Editing a minibinder against a Bacteroidota DUF4440 protein

The starting design was a 91-residue minibinder that laid its strands and loops against a DUF4440 domain-containing protein from Bacteroidota. All structures and outcomes here are computed predictions, and none was measured at the bench.

Target sequence: MKKSFLAVVILIMVSTCLRAQSQGRSEKTKVNQAVTKLFDGIATVDTELMKQYATDNFLLLENGAVWNMDTLINKLTRPKGRSFSQINHLDFMETEVTGSTAWVAYNNAADITIDGKTTTIKWLESAFLVRQGKDWKIRLLHSTVLKPKAQ

Starting binder: MLLALRLDDNDDDDDDDELVVEAVVEGADEEEIFRVASEALEEAREDNGNSPKNIVVIVNVYNDDDGSLSYYIFRFGPNNDLEDFLELIFR

Computed backbone of the complex, before any changes:
């Protein structure tokens, strides 16, 4: 009788712990997806998608300057009369979620294809996110472009 | 400052006759950007022993005033004729 009650209590505590751990992993995935979706918007110049995954007071620290969303959008140019595509590959190094805030650190590599020829631009980045309702949105993005090295 | 990089993103499966090199400048005007591209081309030719490859020079222009990065892409044929030119601002 007492052993059976203790076993039930232990099982309940283990099940509760496993559910909390699964919830934390789900939130990290949502945070990483929010950053990925922002760059999907950038890559395709989908400004509505970009705004969807950023807060109204979004800031981007870009190579020593401070950009807002309007500045970022105005900087997105694409060549006229040429085939162009951009695909970003994010390699998340660390994601931490604390309540309704999160931060990520990641490598960002963009494969740029123009008229069938591909080159790669790389950044080292971090982002701070807040949860608004069910959605994670980027509040602050800090980006350092990685300069190519001489050979 | 002139930096030259060889970028070989092709599989070595056939006739990749295009060599990509990069240079970096800060706050440069158009005349300096073209001069840097010409110097990168000359250095790439010397390093590759008169190979009859097309050479793509990418000049990375870092603009301290607004943090933007501009790419000037020069495509040179085997005889060093400029065959194509493109300017982009990336993020």
């Amino acid at each position: 009788m007492k052993k059976s009650f203790l076993a039930v209590v232990i099982l309940i505590m283990v099940s509760t712990c496993l559910r909390a751990q699964s919830q934390g992993r789900s939130e990290k995935t949502k945070v990483n997806q929010a950053v990925t979706k922002l760059f999907d918007g950038i890559a395709t110049v989908d400004t509505e998608l970009m705004k969807q995954y950023a807060t109204d007071n979004f800031l981007l620290l870009e190579n020593g300057a401070v950009w807002n969303m309007d500045t970022l959008i105005n900087k997105l140019t694409r060549p006229k009369g040429r085939s162009f595509s951009q695909i970003n590959h994010l390699d998340f190094m660390e994601t931490e979620v604390t309540g309704s805030t999160a931060w990520v650190a990641y490598n960002n590599a963009a494969d740029i294809t123009i008229d069938g020829k591909t080159t790669t631009i790389k950044w080292l980045e971090s982002a701070f996110l807040v949860r608004q309702g069910k959605d994670w949105k980027i509040r602050l993005l800090h980006s350092t472009v990685l300069k190519p090295k001489a050979q | 400052m002139l930096l030259a990089l060889r970028l070989d993103d092709n599989d070595d499966d056939d006739d990749d006759d295009e060599l990509v090199v990069e240079a970096v400048v800060e706050g440069a005007d158009e005349e300096e950007i073209f001069r840097v591209a010409s110097e990168a081309l000359e250095e790439a030719r010397e390093d590759n022993g008169n190979s009859p490859k097309n050479i793509v020079v990418i000049v990375n222009v870092y603009n301290d005033d607004d943090g933007s990065l501009s790419y000037y892409i020069f495509r040179f044929g085997p005889n060093n004729d400029l065959e194509d030119f493109l300017e982009l601002i990336f993020r």

The binder's fifth strand ran past the target's Pro79 and Arg82, ending in a tail that reached toward target Trp123. Its middle strands met target Lys117, Ile121 and the stretch from Val145 to Pro148. Each mutant was compared with the template, the best design up to that point.

Judged against the starting template, Asp8Thr with Asp12Glu conferred improved predicted binding. Neither aspartate had made a steady contact. Afterward, binder Thr8 still made none and Glu12 only grazed target Thr118, so the contacts did not explain the gain. Both edits were kept.

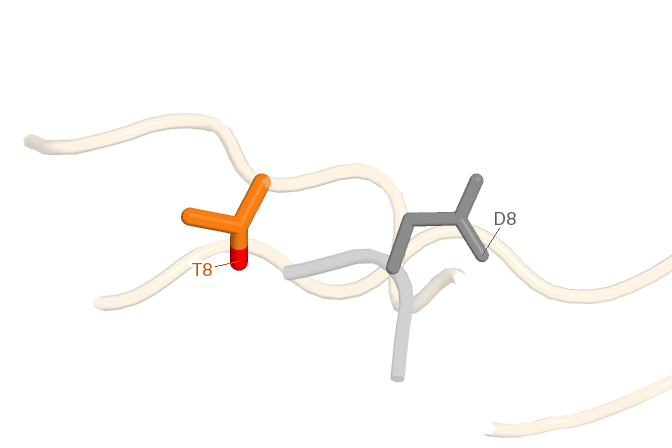
Asp8Thr, with the old binder overlaid on the new pose, old side chain gray and new orange; target residues, blue in these close-ups, are too distant to appear. In every panel, a dashed line is a polar contact in that particular model; the discussion ignores those that don't recur across predictions.

Arg91Glu, placed in the template, seemed highly unfavorable to predicted binding. The binder's arginine had lain against target Phe39, Trp67, Leu72 and Trp123, formed salt bridges with Glu62 and Glu125, and hydrogen-bonded to Ser143. The mutant had no reliable pose, probably because a shorter, negative side chain now faced two glutamates. It was discarded.

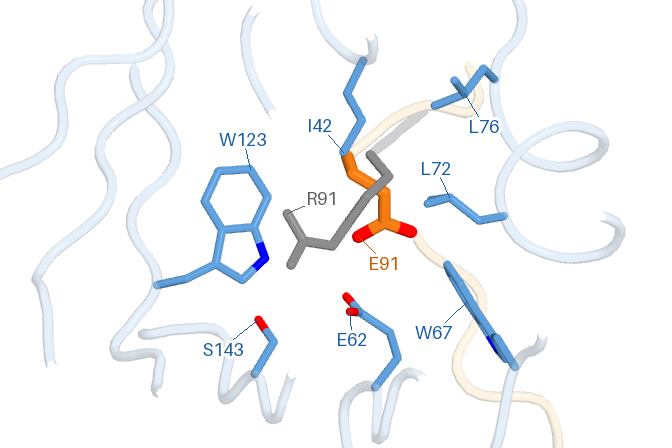
Arg91Glu overlaid on the earlier pose, among target residues including Glu62, Trp67, Leu72 and Trp123.

With Ile73Phe and Leu88Phe introduced, predicted affinity rose. Binder Phe88 kept the leucine's contacts with target Pro79, Phe84 and Ile114, though not Arg78, while position 73 lost a glancing touch on Ile114. An aromatic ring plausibly suited that greasy patch, but neither edit was isolated. Both entered the template.

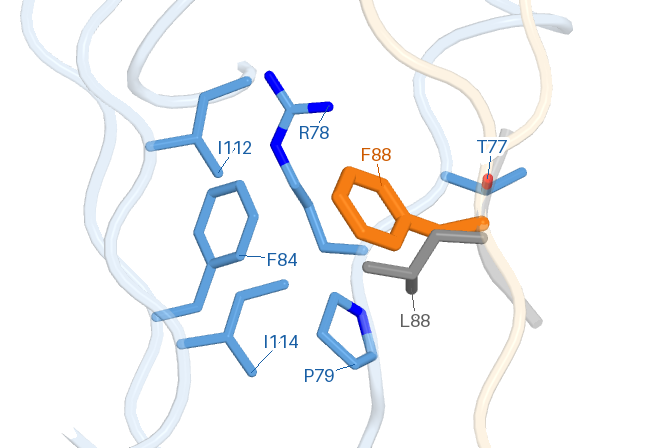
Leu88Phe beside target Pro79, Phe84, Ile112 and Ile114.

With Tyr62Asp and Leu86Trp, the binder appeared in the model to bind far less tightly. Its Tyr62 had rested on target Val145 and Lys147, and its Leu86 on Pro79, Arg82 and Ile114. No dependable pose remained. Losing the tyrosine ring or accommodating a bulky tryptophan could have been responsible, and both edits were dropped.

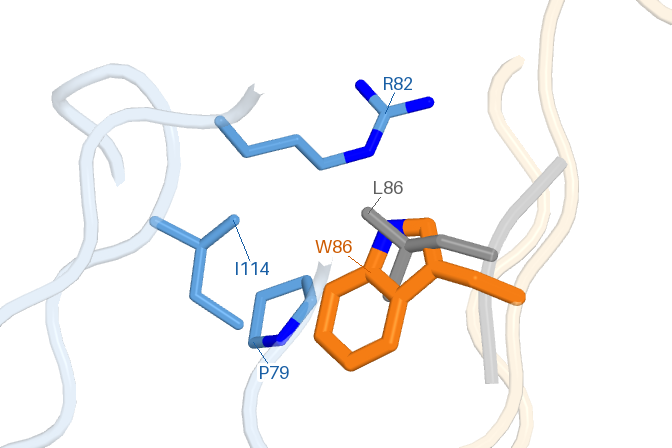
Leu86Trp with target Pro79, Arg82 and Ile114.

Relative to the template, Glu12Leu with Phe88Tyr conferred diminished predicted binding. Binder Leu12 gained contact with target Gly116, while Tyr88 added hydrogen bonds to Thr77 and Arg78 but left Ile114. New hydrogen bonds may not repay the cost of taking a hydroxyl out of water, although the leucine could also have been responsible. Neither edit was kept.

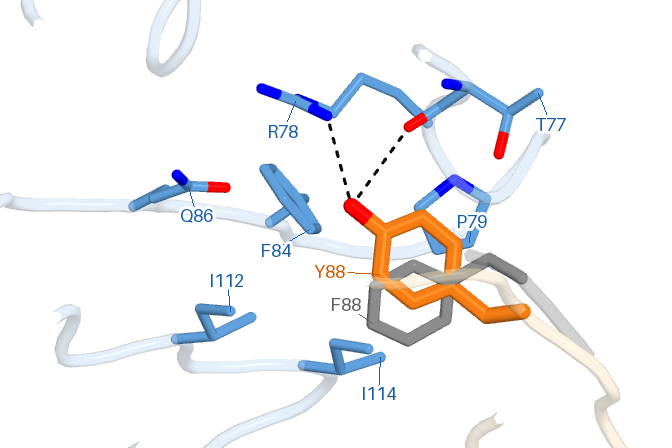
Phe88Tyr near target Thr77, Arg78, Pro79 and Phe84.

Leu3Val and Leu5Val together seemed inconsequential for predicted binding. The binder's leucines had lacked steady contacts in the template, and the valines merely brushed target Pro148, Ala150 and Gln151. These positions were probably too peripheral to matter much, and the template stood.

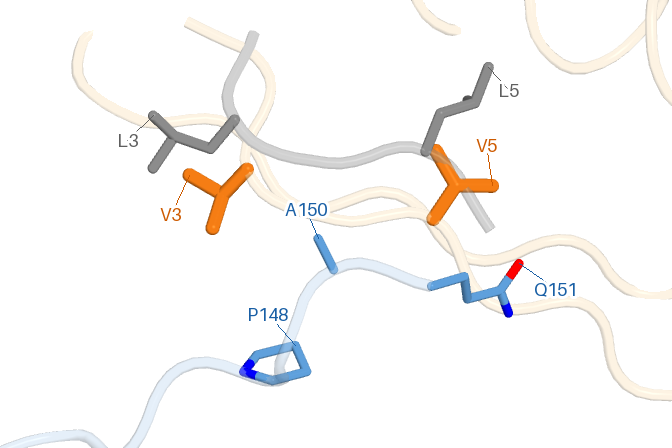
Leu3Val and Leu5Val near target Pro148, Ala150 and Gln151.

With Tyr62Glu and Asp84Leu introduced, predicted affinity fell sharply. The edits removed the binder's ring from target Val145 and Lys147 and its salt bridge to target Arg82, and the model could not place the mutant reliably. This again suggested a need for the tyrosine, without isolating it. Both edits were rejected.

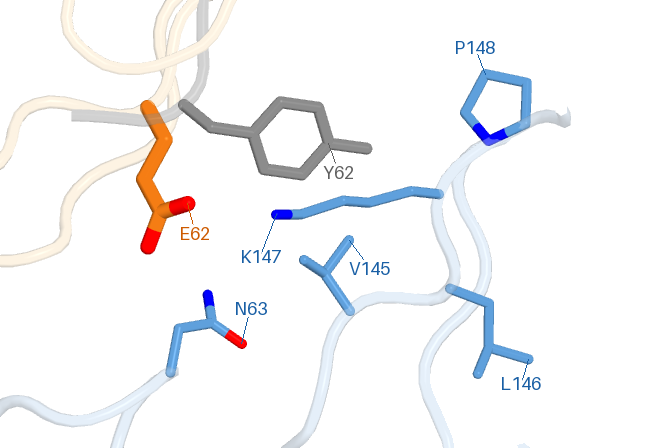
Tyr62Glu overlaid on the earlier pose, beside target Val145, Lys147 and Pro148.

With Asp13Ser and Phe88Val, the binder appeared in the model to bind about as tightly. Its Ser13 lost a salt bridge to target Lys117, and Val88 held Pro79 and Ile114 but not Phe84. Contacts gained elsewhere, including binder Val20 on target Lys117, may have compensated. Position 88 evidently tolerated a smaller hydrophobe here, but the template was unchanged.

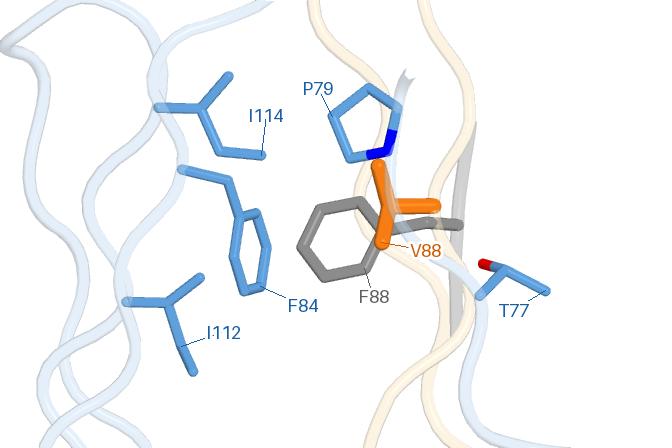
Phe88Val facing target Pro79, Phe84 and Ile114.

Compared with the template, Gly67Asn with Phe90Tyr weakened predicted binding. Binder Tyr90 touched target Ile112 and Ile121 as phenylalanine had. Asn67, however, exchanged the glycine's backbone hydrogen bond to target Asn63 for simple packing, and neighboring binder Asp66 and Ser68 lost hold of target Trp67. A side chain may have disturbed this close backbone approach. The pair was dropped.

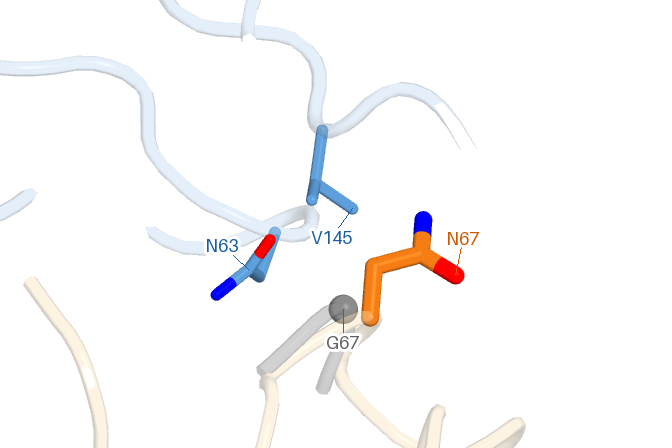
Gly67Asn, with the old binder overlaid on the new pose, near target Asn63 and Val145.

Asp66Ile, placed in the template, seemed unfavorable to predicted binding. The binder's aspartate had formed a salt bridge with target Lys75 and a backbone hydrogen bond with Trp67. Isoleucine only skimmed those residues, and binder Gly67 lost its bond to target Asn63. This single edit suggested that a hydrophobe could not replace the loop's polar pairing, and it was discarded.

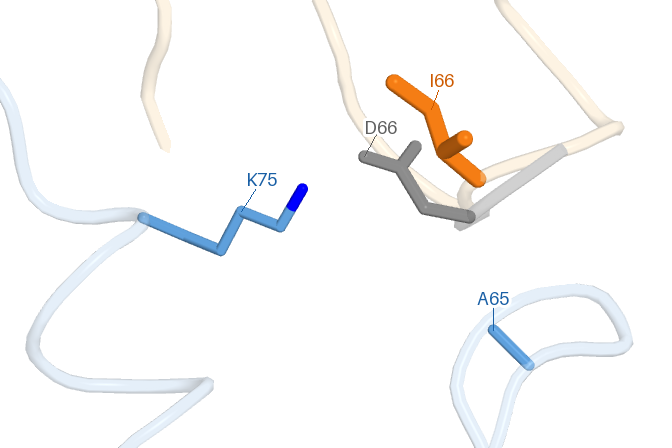
Asp66Ile beside target Ala65 and Lys75.

With Tyr62Pro and Leu69Phe introduced, predicted affinity dropped steeply. Binder Tyr62 had covered target Val145 and Lys147, and Leu69 had met Ile121, but the mutant gave no trustworthy pose. Proline both removed the aromatic ring and could disrupt the strand, while phenylalanine might have crowded its site. Neither was retained.

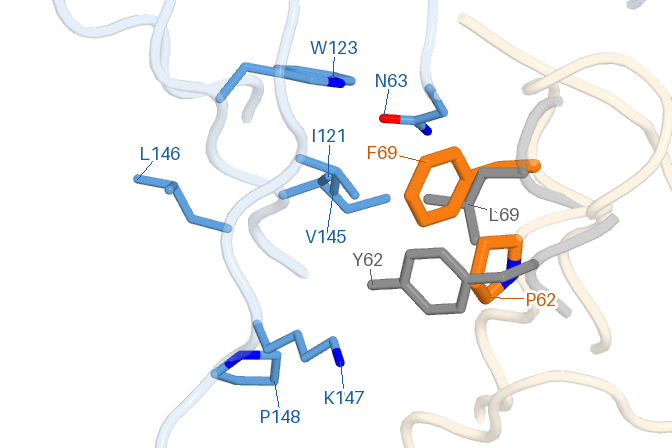
Tyr62Pro and Leu69Phe with target Ile121, Trp123, Val145 and Lys147.

With Tyr71Leu, the binder appeared in the model to bind more tightly. Its tyrosine had leaned on target Ile114, whereas leucine met Ile112 and Thr119. Binder Val20 and Val56 also reached target Lys117, and binder Glu22 hydrogen-bonded to Thr119, though a few other contacts lapsed. The smaller side chain probably let the strands settle together. The edit joined the template.

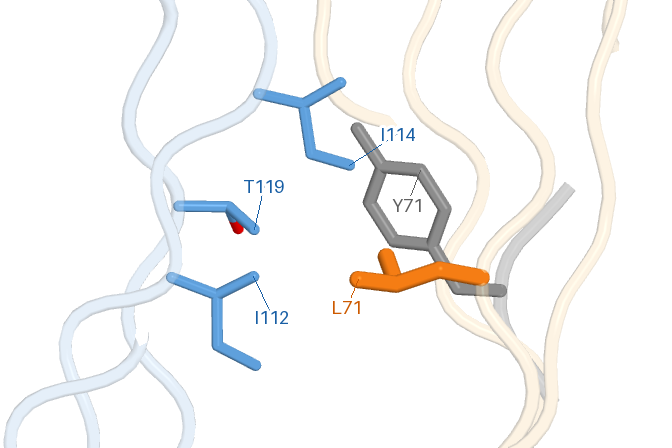
Tyr71Leu next to target Ile112, Ile114 and Thr119.

Judged against the template, Gly67Gln with Phe73Ile conferred greatly diminished predicted binding. Binder position 73 touched target Ile114 both before and after. Gln67 rested on target Asn63 and Ala65, but the backbone hydrogen bonds from binder positions 66 and 67 vanished, as they had with asparagine. That repetition pointed toward the loss of glycine, without clearing Phe73Ile. Both were rejected.

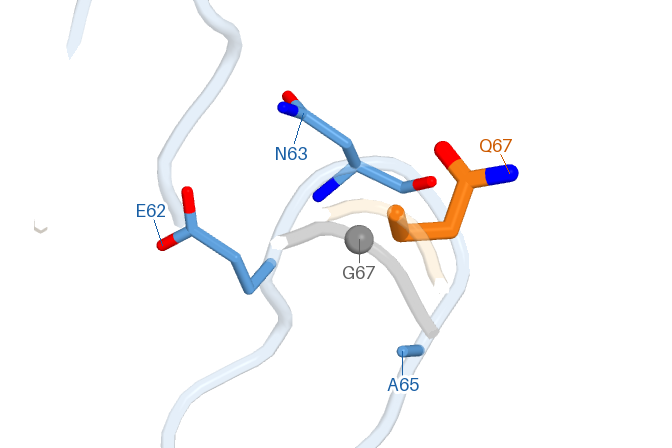
Gly67Gln beside target Glu62, Asn63 and Ala65.

Asn60Gln and Leu86Val together seemed favorable to predicted binding. Binder Gln60 kept the asparagine's contact with target Ile121 and added hydrogen bonds to Thr119 and the Thr120 backbone. Val86 retained the leucine's contacts with target Pro79 and Arg82. Glutamine's extra reach was a plausible, though unisolated, explanation. Both edits were carried forward.

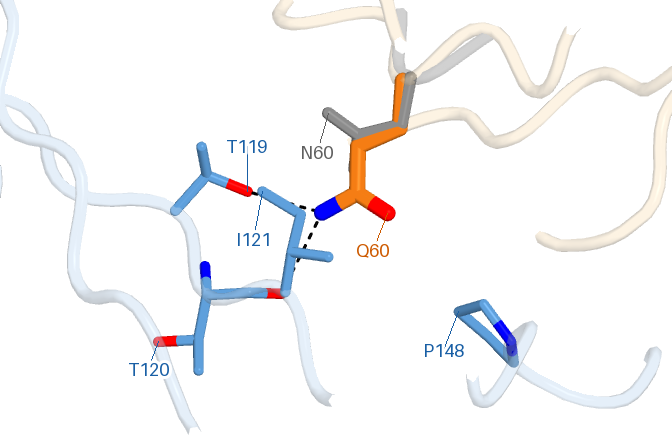
Asn60Gln alongside target Thr119, Thr120 and Ile121.

With Gln60Gly and Tyr62Gln introduced, predicted affinity fell markedly. Binder Gly60 lost the glutamine's hydrogen bonds and packing, while Gln62 abandoned target Val145, Lys147 and Pro148 for Asn63. The new hydrogen bond there apparently could not offset two lost footholds on one strand. The template stayed as it was.

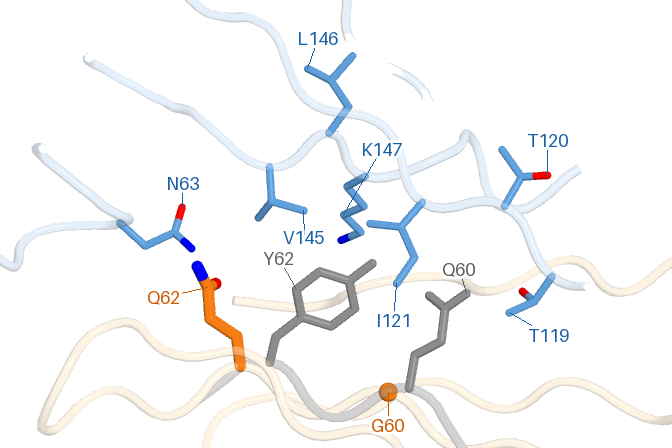
Gln60Gly and Tyr62Gln with target Asn63, Thr119, Ile121, Val145 and Lys147.

With Asn10Glu and Arg75Phe, the binder appeared in the model to bind about as tightly. Its position 10 lost a faint contact with target Lys117. Binder Arg75 had paired with target Asp115 but also sat near positively charged Arg82, against which phenylalanine now packed. Losing both an attraction and a repulsion may have balanced out. The mutant was not adopted.

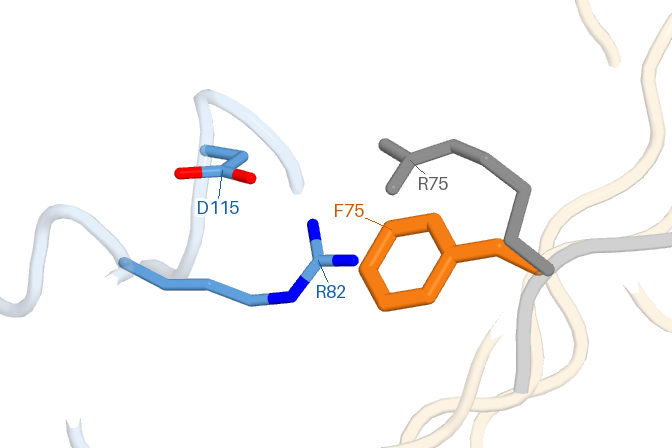
Arg75Phe near target Arg82 and Asp115.

Relative to the template, Ala4Pro, Arg75Phe and Phe90Thr together improved predicted binding. Binder Pro4 rested on target Ala150, where alanine had only brushed nearby residues, and Phe75 again met Arg82. Thr90 kept a backbone hydrogen bond with target Lys75 and traded packing on Ile112 and Ile121 for hydrogen bonds to Arg78 and Gln86. The earlier neutral result with Arg75Phe suggested that the gain involved the other edits, but none was isolated. All three were kept.

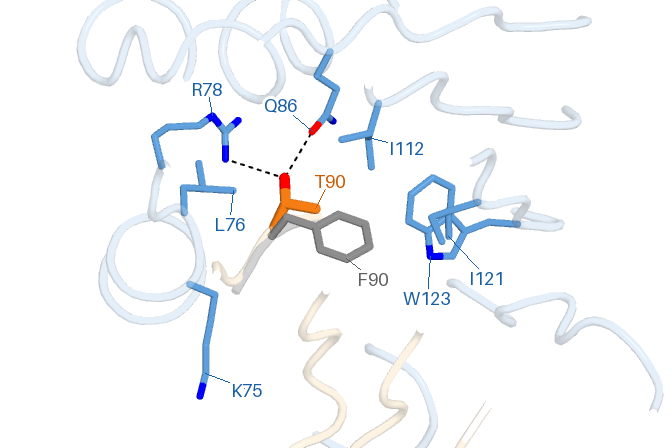
Phe90Thr among target Lys75, Arg78, Gln86, Ile112 and Ile121.

That mutant was the best design overall, with a confidently modelled interface and far better predicted binding than the start. It carried Ala4Pro, Asp8Thr, Asp12Glu, Asn60Gln, Tyr71Leu, Ile73Phe, Arg75Phe, Leu86Val, Leu88Phe and Phe90Thr.

Final binder: MLLPLRLTDNDEDDDDDELVVEAVVEGADEEEIFRVASEALEEAREDNGNSPKNIVVIVQVYNDDDGSLSLYFFFFGPNNDLEDFVEFITR

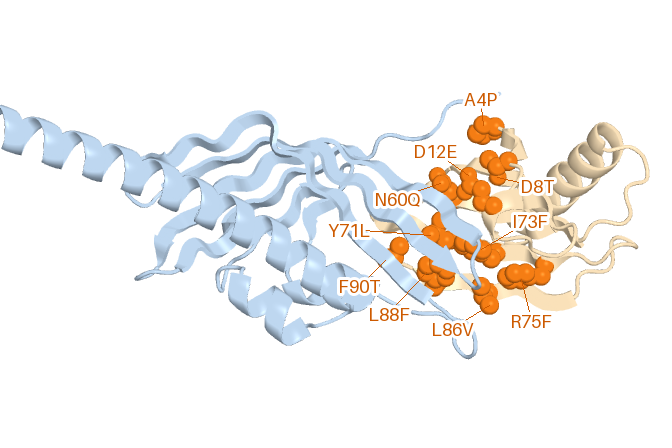
The final complex, with the target pale blue, the binder pale orange and side chains changed from the start as orange spheres.

For this target, the predictions favored a long, positive side chain at binder position 91, reaching past target aromatics to Glu62 and Glu125. They favored an acid at binder 66 for target Lys75 and a compact leucine at binder 71 against target Ile112 and Thr119. Single edits supported these preferences.

Combined edits suggested that the binder should keep Tyr62 over target Val145, Lys147 and Pro148, and Gly67 beside target Asn63. They also favored binder Gln60 bonding to target Thr119 and Thr120, a hydrophobe at binder 88 against target Pro79 and Ile114, and perhaps a small polar residue at binder 90 for target Arg78 and Gln86. The predictions argued against an acid at binder 91, a hydrophobe at 66, an added side chain at 67 or replacing the ring at 62, and extra hydrogen bonds alone did not guarantee improvement.